Side-chain replacements in a nanobody against a ykrK family protein

The target is the BS ykrK family protein from Ligilactobacillus.

Target sequence: MEKINIKKQLDRFASKSLPLWEEFPDLELYMDQLVSLGNRYLNGLLETKITASMVNSYVKKGLMSRPQKKKYNAQHLAELLVISLLKSVYSLDTVKSYNAELLHEFSPKESYNGFANLFNETLKSIANSQLPPTPNTRSLNTLTKYLIINAVIYKLLGENLLDYSLTQTKKL

Starting nanobody binder, numbered sequentially along the chain: EVQLVESGGGLVQAGESLRLSCAASGSTFEPILMGWYRQPPGKQREGVAAIILDEIIIYAESVKGRFAISKANAKNTVYLQMNSLRPEDTAVYYCKVVVSGRGYWGQGTQVTVSS

In silico complex, binder last:
């Protein structure tokens, strides 16, 4: 049977998820460990690898908090994951505006878990061949986050499905 | 539900070694994090060592080179080999396991290092 099982491919993509804050280590990290964890958590979601140069650039541009004595913590890891995902679609200026306008009144943990939960919920909806749930809200903040996260996921999914299609064509 | 059973604590003299173990049981799962944390007398709980995603090992600076974390895959058991113990290592040591966004803690085992 040569039919492509679309649900199986959607399930493979949606089998990935962002860790929640509670899943981060409660240990201080050096740069190499931060980069290794960031790339490990985003494995299968992003093709572009995080580098130490990127992290340094994000700190210099004010997108990430400064480390203390060259050590990074859960907040830095959370910031790195969000920046890396948003950067796949948006300019760094847009990412900076997201942080400044949408997150400034929340704790780093609340902000990250809100992002991660919405991201993971959206992945589950797509895996079930459903449109992502529209939030029942009049909050511009909530709607904007929803739209930004959907744009990232649709871009990543589209790239993943295109790669799959090209692989099947080459086997012919 | 995950249940954690810790063992291996005790009283030792400075320079000696102990090996802590933590067996995770209860349900089929693949832990995202298995680790050791400690609470020194009168201080907040702090991280000691962790294995994340079965691959990445992280140590607190104060124990690096002296402690070694390891895992027995077949039994969901995590170990902490503690060498060259110092009085500053005196604490209640807790095992932590994280599965699907939920963290589980053991009951703690006392480690006391005397001069």
């Amino acid at each position: 049977m040569e039919k492509i099982n679309i649900k199986k491919q959607l399930d493979r993509f949606a089998s990935k998820s962002l860790p929640l804050w509670e899943e981060f280590p409660d240990l201080e990290l050096y740069m190499d460990q931060l980069v290794s964890l960031g790339n490990r958590y985003l494995n299968g979601l992003l093709e572009t690898k995080i580098t130490a140069s990127m992290v340094n650039s994000y700190v210099k541009k004010g997108l990430m908090s400064r480390p203390q004595k060259k050590k990074y913590n859960a907040q830095h890891l959370a910031e790195l994951l969000v920046i890396s995902l948003l950067k796949s679609v948006y300019s760094l200026d847009t990412v900076k505006s997201y942080n400044a306008e949408l997150l400034h009144e929340f704790s780093p943990k609340e902000s990250y878990n809100g992002f991660a939960n919405l991201f993971n919920e959206t992945l589950k909806s797509i895996a079930n061949s459903q449109l992502p749930p529209t939030p029942n809200t009049r909050s511009l903040n909530t709607l904007t986050k929803y739209l930004i996260i959907n744009a990232v996921i649709y871009k990543l999914l589209g790239e993943n499905l295109l790669d799959y299609s090209l692989t099947q064509t080459k086997k012919l | 539900e995950v249940q954690l059973v810790e063992s291996g604590g005790g009283l030792v003299q400075a320079g000696e070694s102990l090996r802590l173990s933590c067996a995770a049981s209860g349900s089929t799962f693949e832990p995202i994090l298995m680790g050791w944390y400690r609470q020194p007398p009168g201080k907040q709980r702090e991280g000691v060592a962790a294995i994340i995603l079965d691959e990445i090992i992280i140590y607190a600076e104060s124990v690096k080179g002296r402690f070694a974390i390891s895992k027995a895959n077949a039994k969901n058991t995590v170990y902490l080999q503690m060498n060259s113990l110092r009085p500053e290592d005196t604490a209640v040591y807790y095992c932590k396991v994280v599965v699907s966004g939920r963290g589980y803690w053991g009951q703690g085992t006392q480690v006391t290092v005397s001069s």

None of these binders has been made or tested, and every structure and binding effect is a computed prediction.

Round 1. Does I57A disrupt the binder's association with the target? Prediction: Yes, association is severely disrupted. Binder I57, in CDR2, only grazes target Q33, yet with alanine there the complex cannot be modelled reliably. So faint a contact does not explain the loss. The starting design remains the current lead.

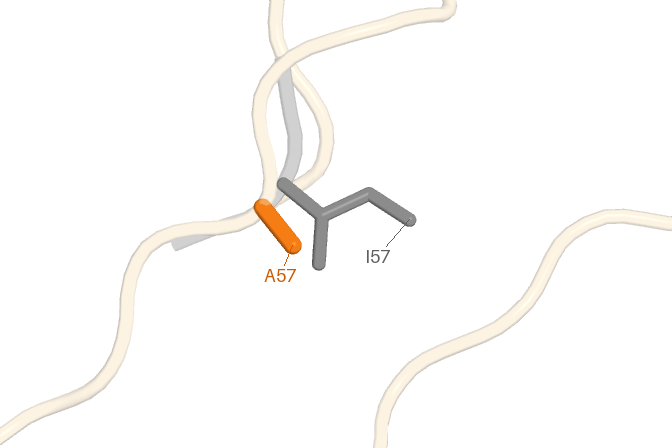
Close-up of I57A, with no target residue near enough to draw; in the close-ups, old side chains are gray, new ones orange and target residues blue. Each close-up shows one of several predicted models, with close polar atoms joined by dashes; the discussion ignores those that don't recur across predictions.

Round 2. What verdict would you give I32L for binding the target? Prediction: Unfavourable; binding goes down. Binder I32, in CDR1, rests against target E23, while the leucine version has no dependable placement. The two side chains are equally large and similarly hydrophobic, so their different branching may matter. The replacement is dropped.

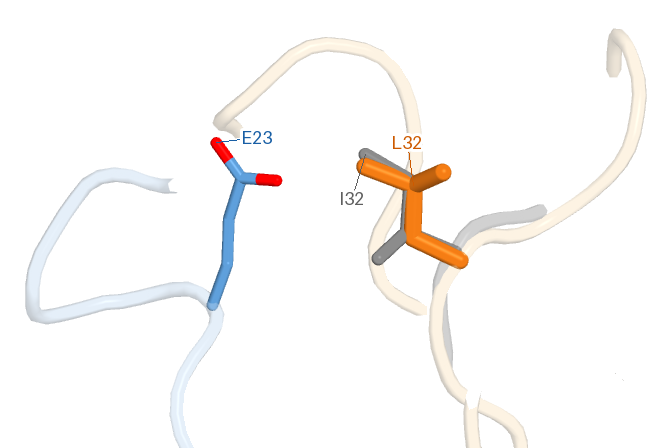
I32L beside target E23.

Round 3. Any binding penalty from A50Y? Prediction: Yes, a penalty. Binder A50, in CDR2, brushes target L27, and tyrosine leaves the binding mode uncertain. A space that accommodates a methyl group may be too tight for an aromatic ring. Alanine stays.

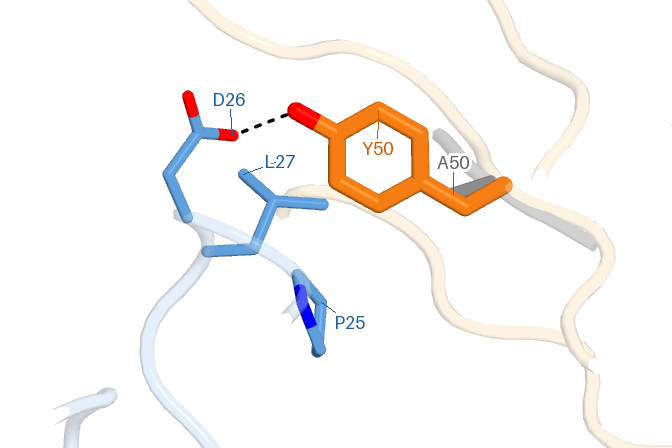
A50Y with target P25, D26 and L27.

Round 4. Can you tell me whether L33Y with A50P improves or worsens binding? Prediction: Worsens it greatly. Binder L33, in CDR1, lies against target P25, and binder A50 just reaches target L27. The variant yields no trustworthy complex. Tyrosine adds bulk and proline restricts the backbone, so either could be responsible. Neither is kept.

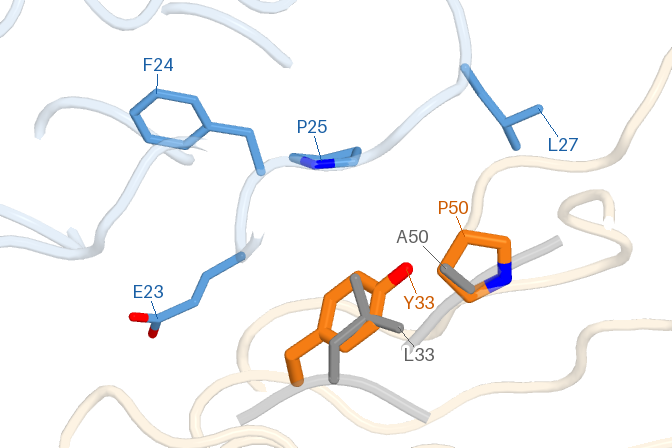
L33Y and A50P with target E23, F24, P25 and L27.

Round 5. Does I32Q with R102T weaken the interaction between binder and target? Prediction: No, the interaction tightens greatly. Binder Q32 leans on target E23 as isoleucine did, while CDR3 position 102 has no lasting contact before or after. Binder G101 actually loses its backbone hydrogen bond to target E23. A polar glutamine may suit its charged neighbour, but the contacts do not account for the gain, and the credit cannot be divided. Both replacements enter the current lead.

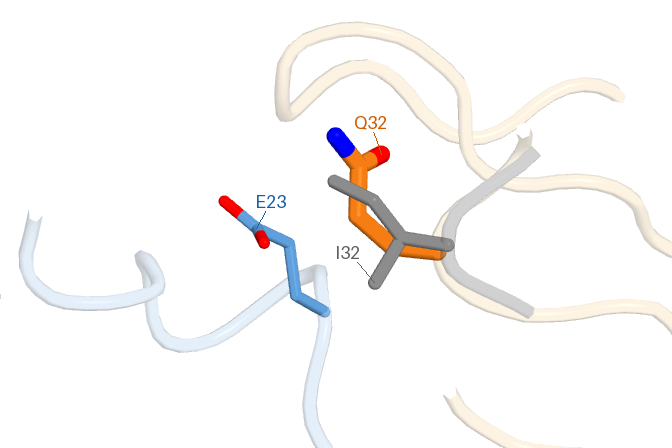
I32Q beside target E23.

Round 6. Would the E55I variant hurt the binder's grip on the target? Prediction: Yes, it would weaken binding sharply. Binder E55, in CDR2, forms a salt bridge with target R40. Isoleucine cannot pair with that positive charge, which probably explains why no convincing arrangement emerges. Glutamate stays.

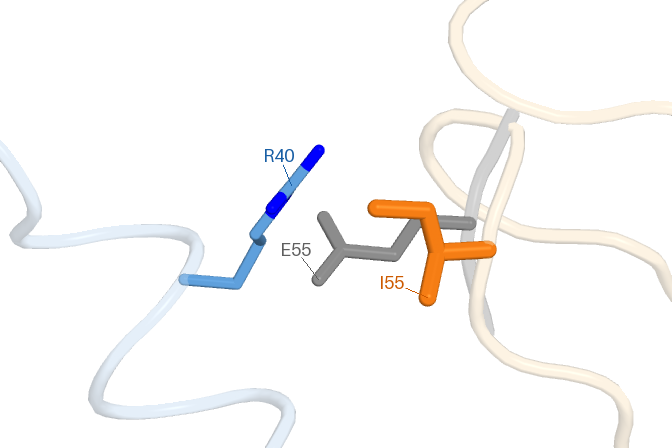
E55I beside target R40.

Round 7. Does I52V disrupt association with the target? Prediction: No, association is promoted. Binder I52, in CDR2, meets a hydrophobic patch formed by target P25, L37 and Y41. Valine, one carbon smaller, keeps the first two contacts and gives up the third. It may let the surfaces settle together more comfortably. V52 joins the current lead.

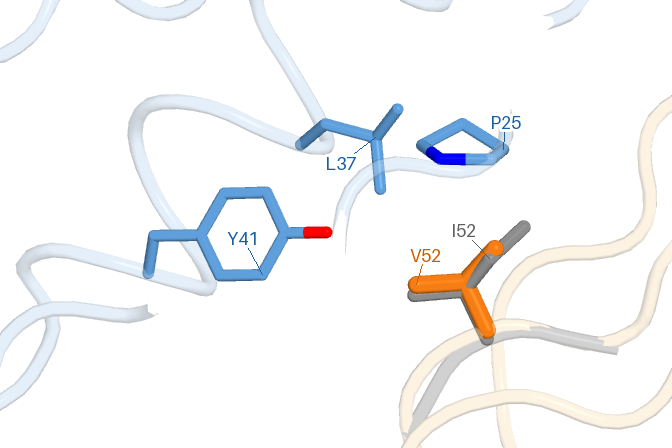
I52V with target P25, L37 and Y41.

Round 8. What is your verdict on I58G? Prediction: Strongly unfavourable; binding goes down. Binder I58, in CDR2, nestles among target P25, L27 and L29, whereas glycine merely skims target L27 and Q33. New polar links appear: the binder I57 backbone to target Q33, binder E61 to target K71, and binder K96 to the target E22 backbone. They apparently cannot make up for the lost hydrophobic packing, and I58 is retained.

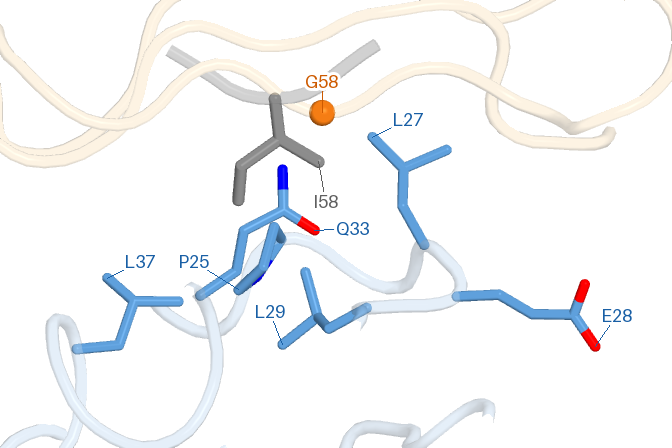
I58G with target P25, L27, E28, L29, Q33 and L37.

Round 9. Is there a binding penalty from V52L? Prediction: Yes, a heavy one. Binder L52 touches target P25 and L37 just as valine does, so the contacts alone give no explanation. Valine and isoleucine both branch next to the backbone, while leucine branches further out, suggesting that this spot prefers a compact, beta-branched shape. The current lead keeps valine.

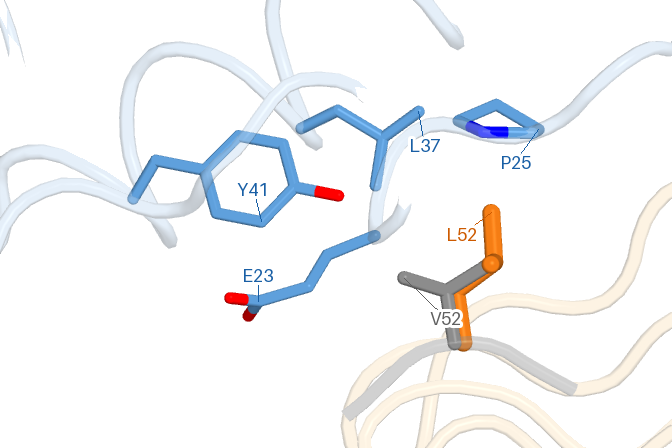
V52L with target E23, P25, L37 and Y41.

Round 10. Does L33F improve or worsen binding? Prediction: Worsens it. Binder F33 preserves leucine's contact with target P25, and binder framework residue Y37 even gains a hydrogen bond to target D26. No lost contact explains the decline, though a rigid ring may fit less well here, in keeping with the tyrosine variant in round 4. Leucine stays.

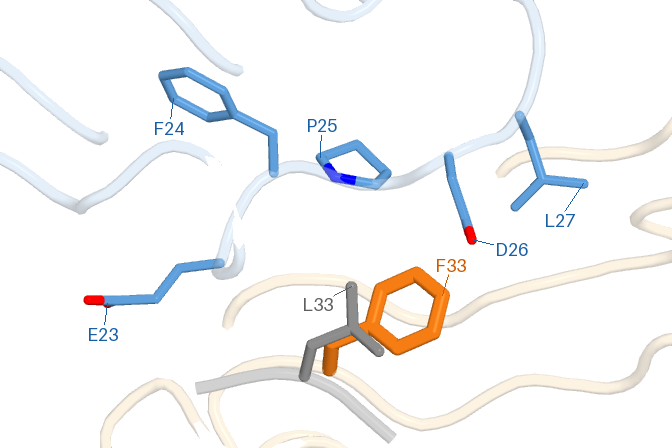
L33F with target E23, F24, P25, D26 and L27.

Round 11. Does I56F with I57A weaken the interaction? Prediction: Yes, it weakens the interaction. In binder CDR2, I56 sits against target S36 and L37, and phenylalanine extends that reach to target R40. Binder V52 picks up target Y41, while A57 loses isoleucine's light touch on target Q33. I57A fared badly alone in round 1, so the ring need not be at fault. Both replacements are discarded.

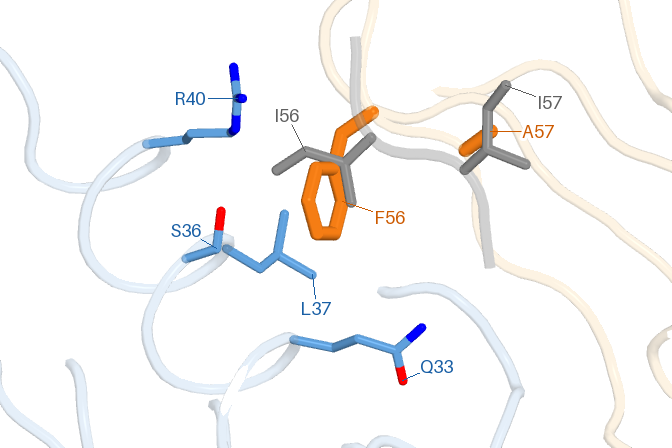
I56F and I57A with target Q33, S36, L37 and R40.

Round 12. Would V98I hurt the binder's grip? Prediction: No, it would improve it. Binder V98, in CDR3, presses against target E23, whereas isoleucine makes only glancing contact with target E22, E23 and F24. Elsewhere, binder Y37 gains a hydrogen bond to target D26, and binder Y37 and A50 both close onto target L27. The benefit may come from this reseating along the target loop. I98 goes into the current lead.

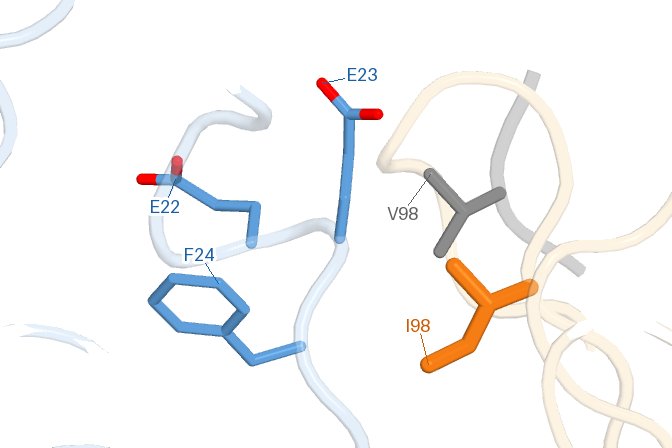
V98I with target E22, E23 and F24.

Round 13. Does K96S disrupt the binder's association with the target? Prediction: Yes, association is badly disrupted. Binder K96, in CDR3, makes a salt bridge with target D26, while the short, uncharged serine holds no contact. Binder I98 settles onto target E23, but binder Q32 loses that residue, and binder Y37 loses both its hydrogen bond to target D26 and its contact with target L27. Lysine seems to anchor the binder to this acidic loop, and it stays.

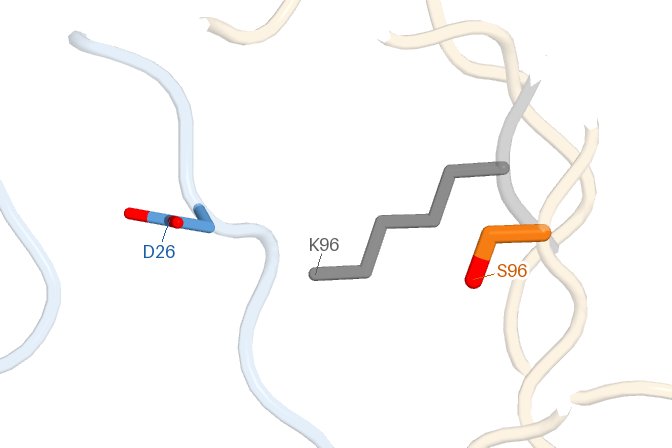
K96S beside target D26.

Round 14. What verdict would you give L53R with I56W? Prediction: Very unfavourable; binding goes down. Binder L53, in CDR2, lies against target R40 and Y41 and makes a backbone hydrogen bond to that arginine. Binder R53 keeps only the Y41 contact, adding a salt bridge to target E23 and a hydrogen bond to the target S17 backbone. At binder position 56, tryptophan trades target S36 and L37 for R40 and Y41, and binder Y37 and A50 come away from target L27. The two large side chains appear to shift the binder into a poorer fit, and neither is adopted.

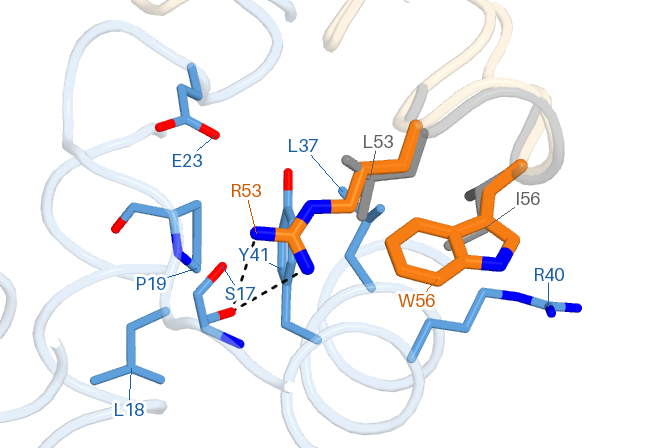
L53R and I56W, with the old binder laid onto the new pose, among target S17, L18, P19, E23, L37, R40 and Y41.

Round 15. Any binding penalty from I58Q? Prediction: Yes, a large penalty. In the current lead, binder I58 contacts target P25, L27, L29 and Q33. With glutamine, no credible complex is found. Taken with round 8, this suggests that the site needs hydrophobic bulk, which a polar amide supplies poorly. Isoleucine remains.

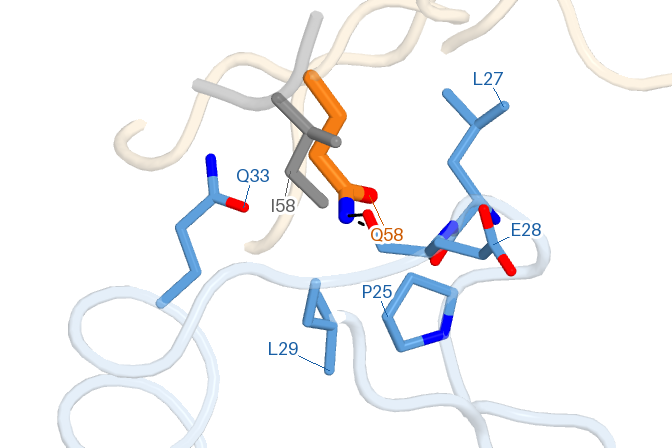
I58Q with target P25, L27, E28, L29 and Q33.

Round 16. Can you tell me whether E55Y with G101Y improves or worsens binding? Prediction: Worsens it markedly. Binder E55 pairs with target R40, and binder G101, in CDR3, lightly touches target E22 and E23. The double tyrosine variant cannot be placed with any certainty. Losing the charge could suffice, as round 6 suggests, though a ring in place of glycine may also crowd the loop. Both are dropped.

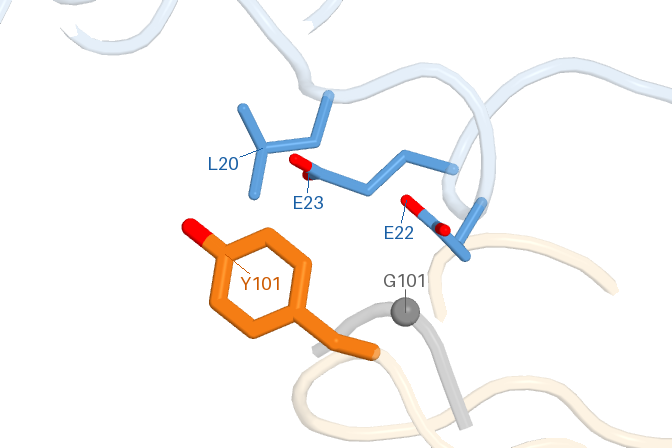
G101Y with target L20, E22 and E23.

Round 17. Does L53N with I56L weaken the interaction? Prediction: Yes, it weakens it substantially. Binder L53 and I56 together cover target S36, L37, R40 and Y41 on a helix, and the variant has no reliable binding mode. Asparagine removes hydrophobic surface and leucine changes the branching, but their effects cannot be separated. The current lead is unchanged.

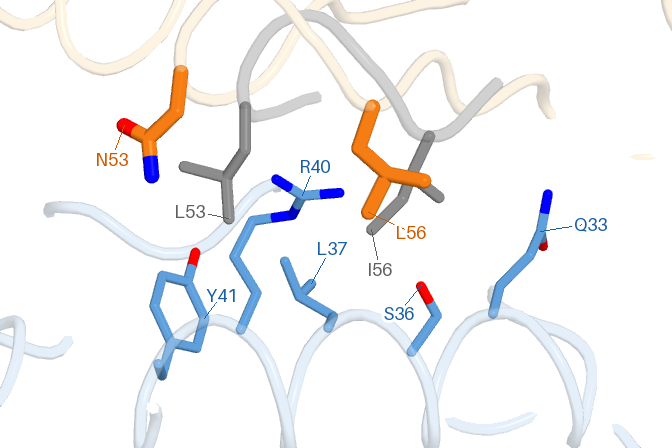
L53N and I56L with target Q33, S36, L37, R40 and Y41.

Round 18. Would E55D with I98A hurt the binder's grip on the target? Prediction: No, it would improve it. Binder D55 keeps the salt bridge to target R40 on a shorter side chain, and binder A98 sits against target E23 where isoleucine only grazed the loop. Binder L33 gains target E23, and binder K96 hydrogen bonds to the target E22 backbone. Binder Y37 moves its hydrogen bond to the backbone of target D26 and, like binder A50, loses target L27. The smaller side chains may allow a snugger seating, though neither can be credited alone. Both are carried forward.

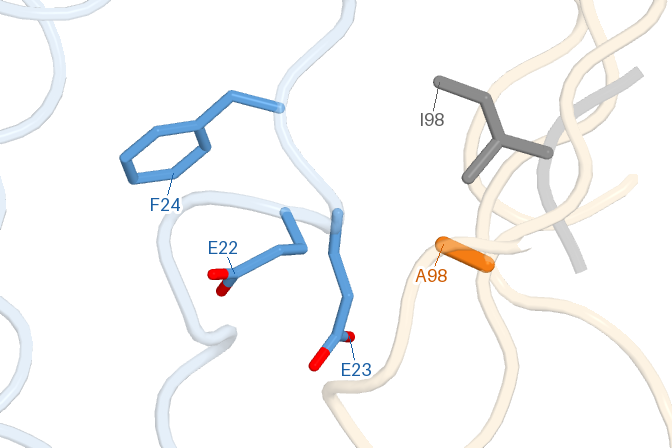
I98A with target E22, E23 and F24.

The best design overall carries I32Q, I52V, E55D, V98A and R102T relative to the start. It is predicted to bind far better, with a confidently modelled interface.

Final sequence: EVQLVESGGGLVQAGESLRLSCAASGSTFEPQLMGWYRQPPGKQREGVAAIVLDDIIIYAESVKGRFAISKANAKNTVYLQMNSLRPEDTAVYYCKVAVSGTGYWGQGTQVTVSS

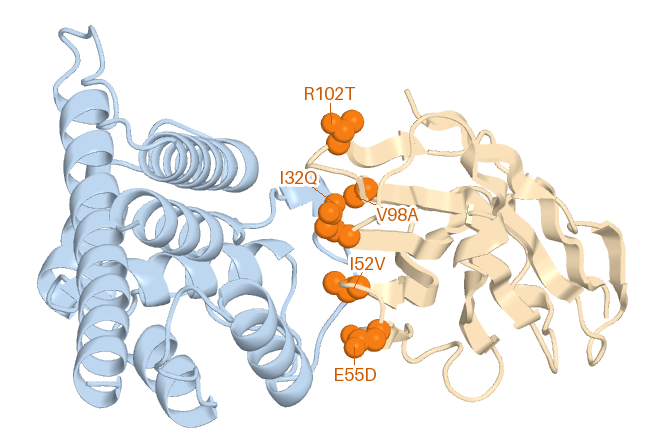
The final complex, with the target pale blue, the binder pale orange and the side chains that differ from the start as orange spheres.

What does this target want from a binder? The predictions favour hydrophobic CDR2 side chains of carefully matched size: valine at binder position 52 against target P25, L37 and Y41, and isoleucine at 58 against target P25, L27 and L29. They also support keeping binder L53 and I56 on the target helix, although these were only replaced in pairs, and keeping binder I57 despite its slight contact.

Around that core, the predictions favour an acid at binder position 55, facing target R40, and lysine at 96, facing the acidic loop. In the final model that lysine bonds to the target E22 backbone and no longer forms the salt bridge with target D26. Binder Q32, L33, A98 and G101 gather around target E23, with the G101 backbone hydrogen bond restored. Position 98 seems tolerant, since both isoleucine and alanine appear in designs with predicted gains. Binder framework residues Y37 and E61, never varied, hydrogen bond to the target D26 backbone and to target Y30, respectively.

The predictions argue against aromatic rings at binder positions 33 and 50, leucine at 32 or 52, glycine or glutamine at 58, and removing the charge at 55 or 96. New polar contacts elsewhere do not appear to repay a poorer fit on the hydrophobic patch.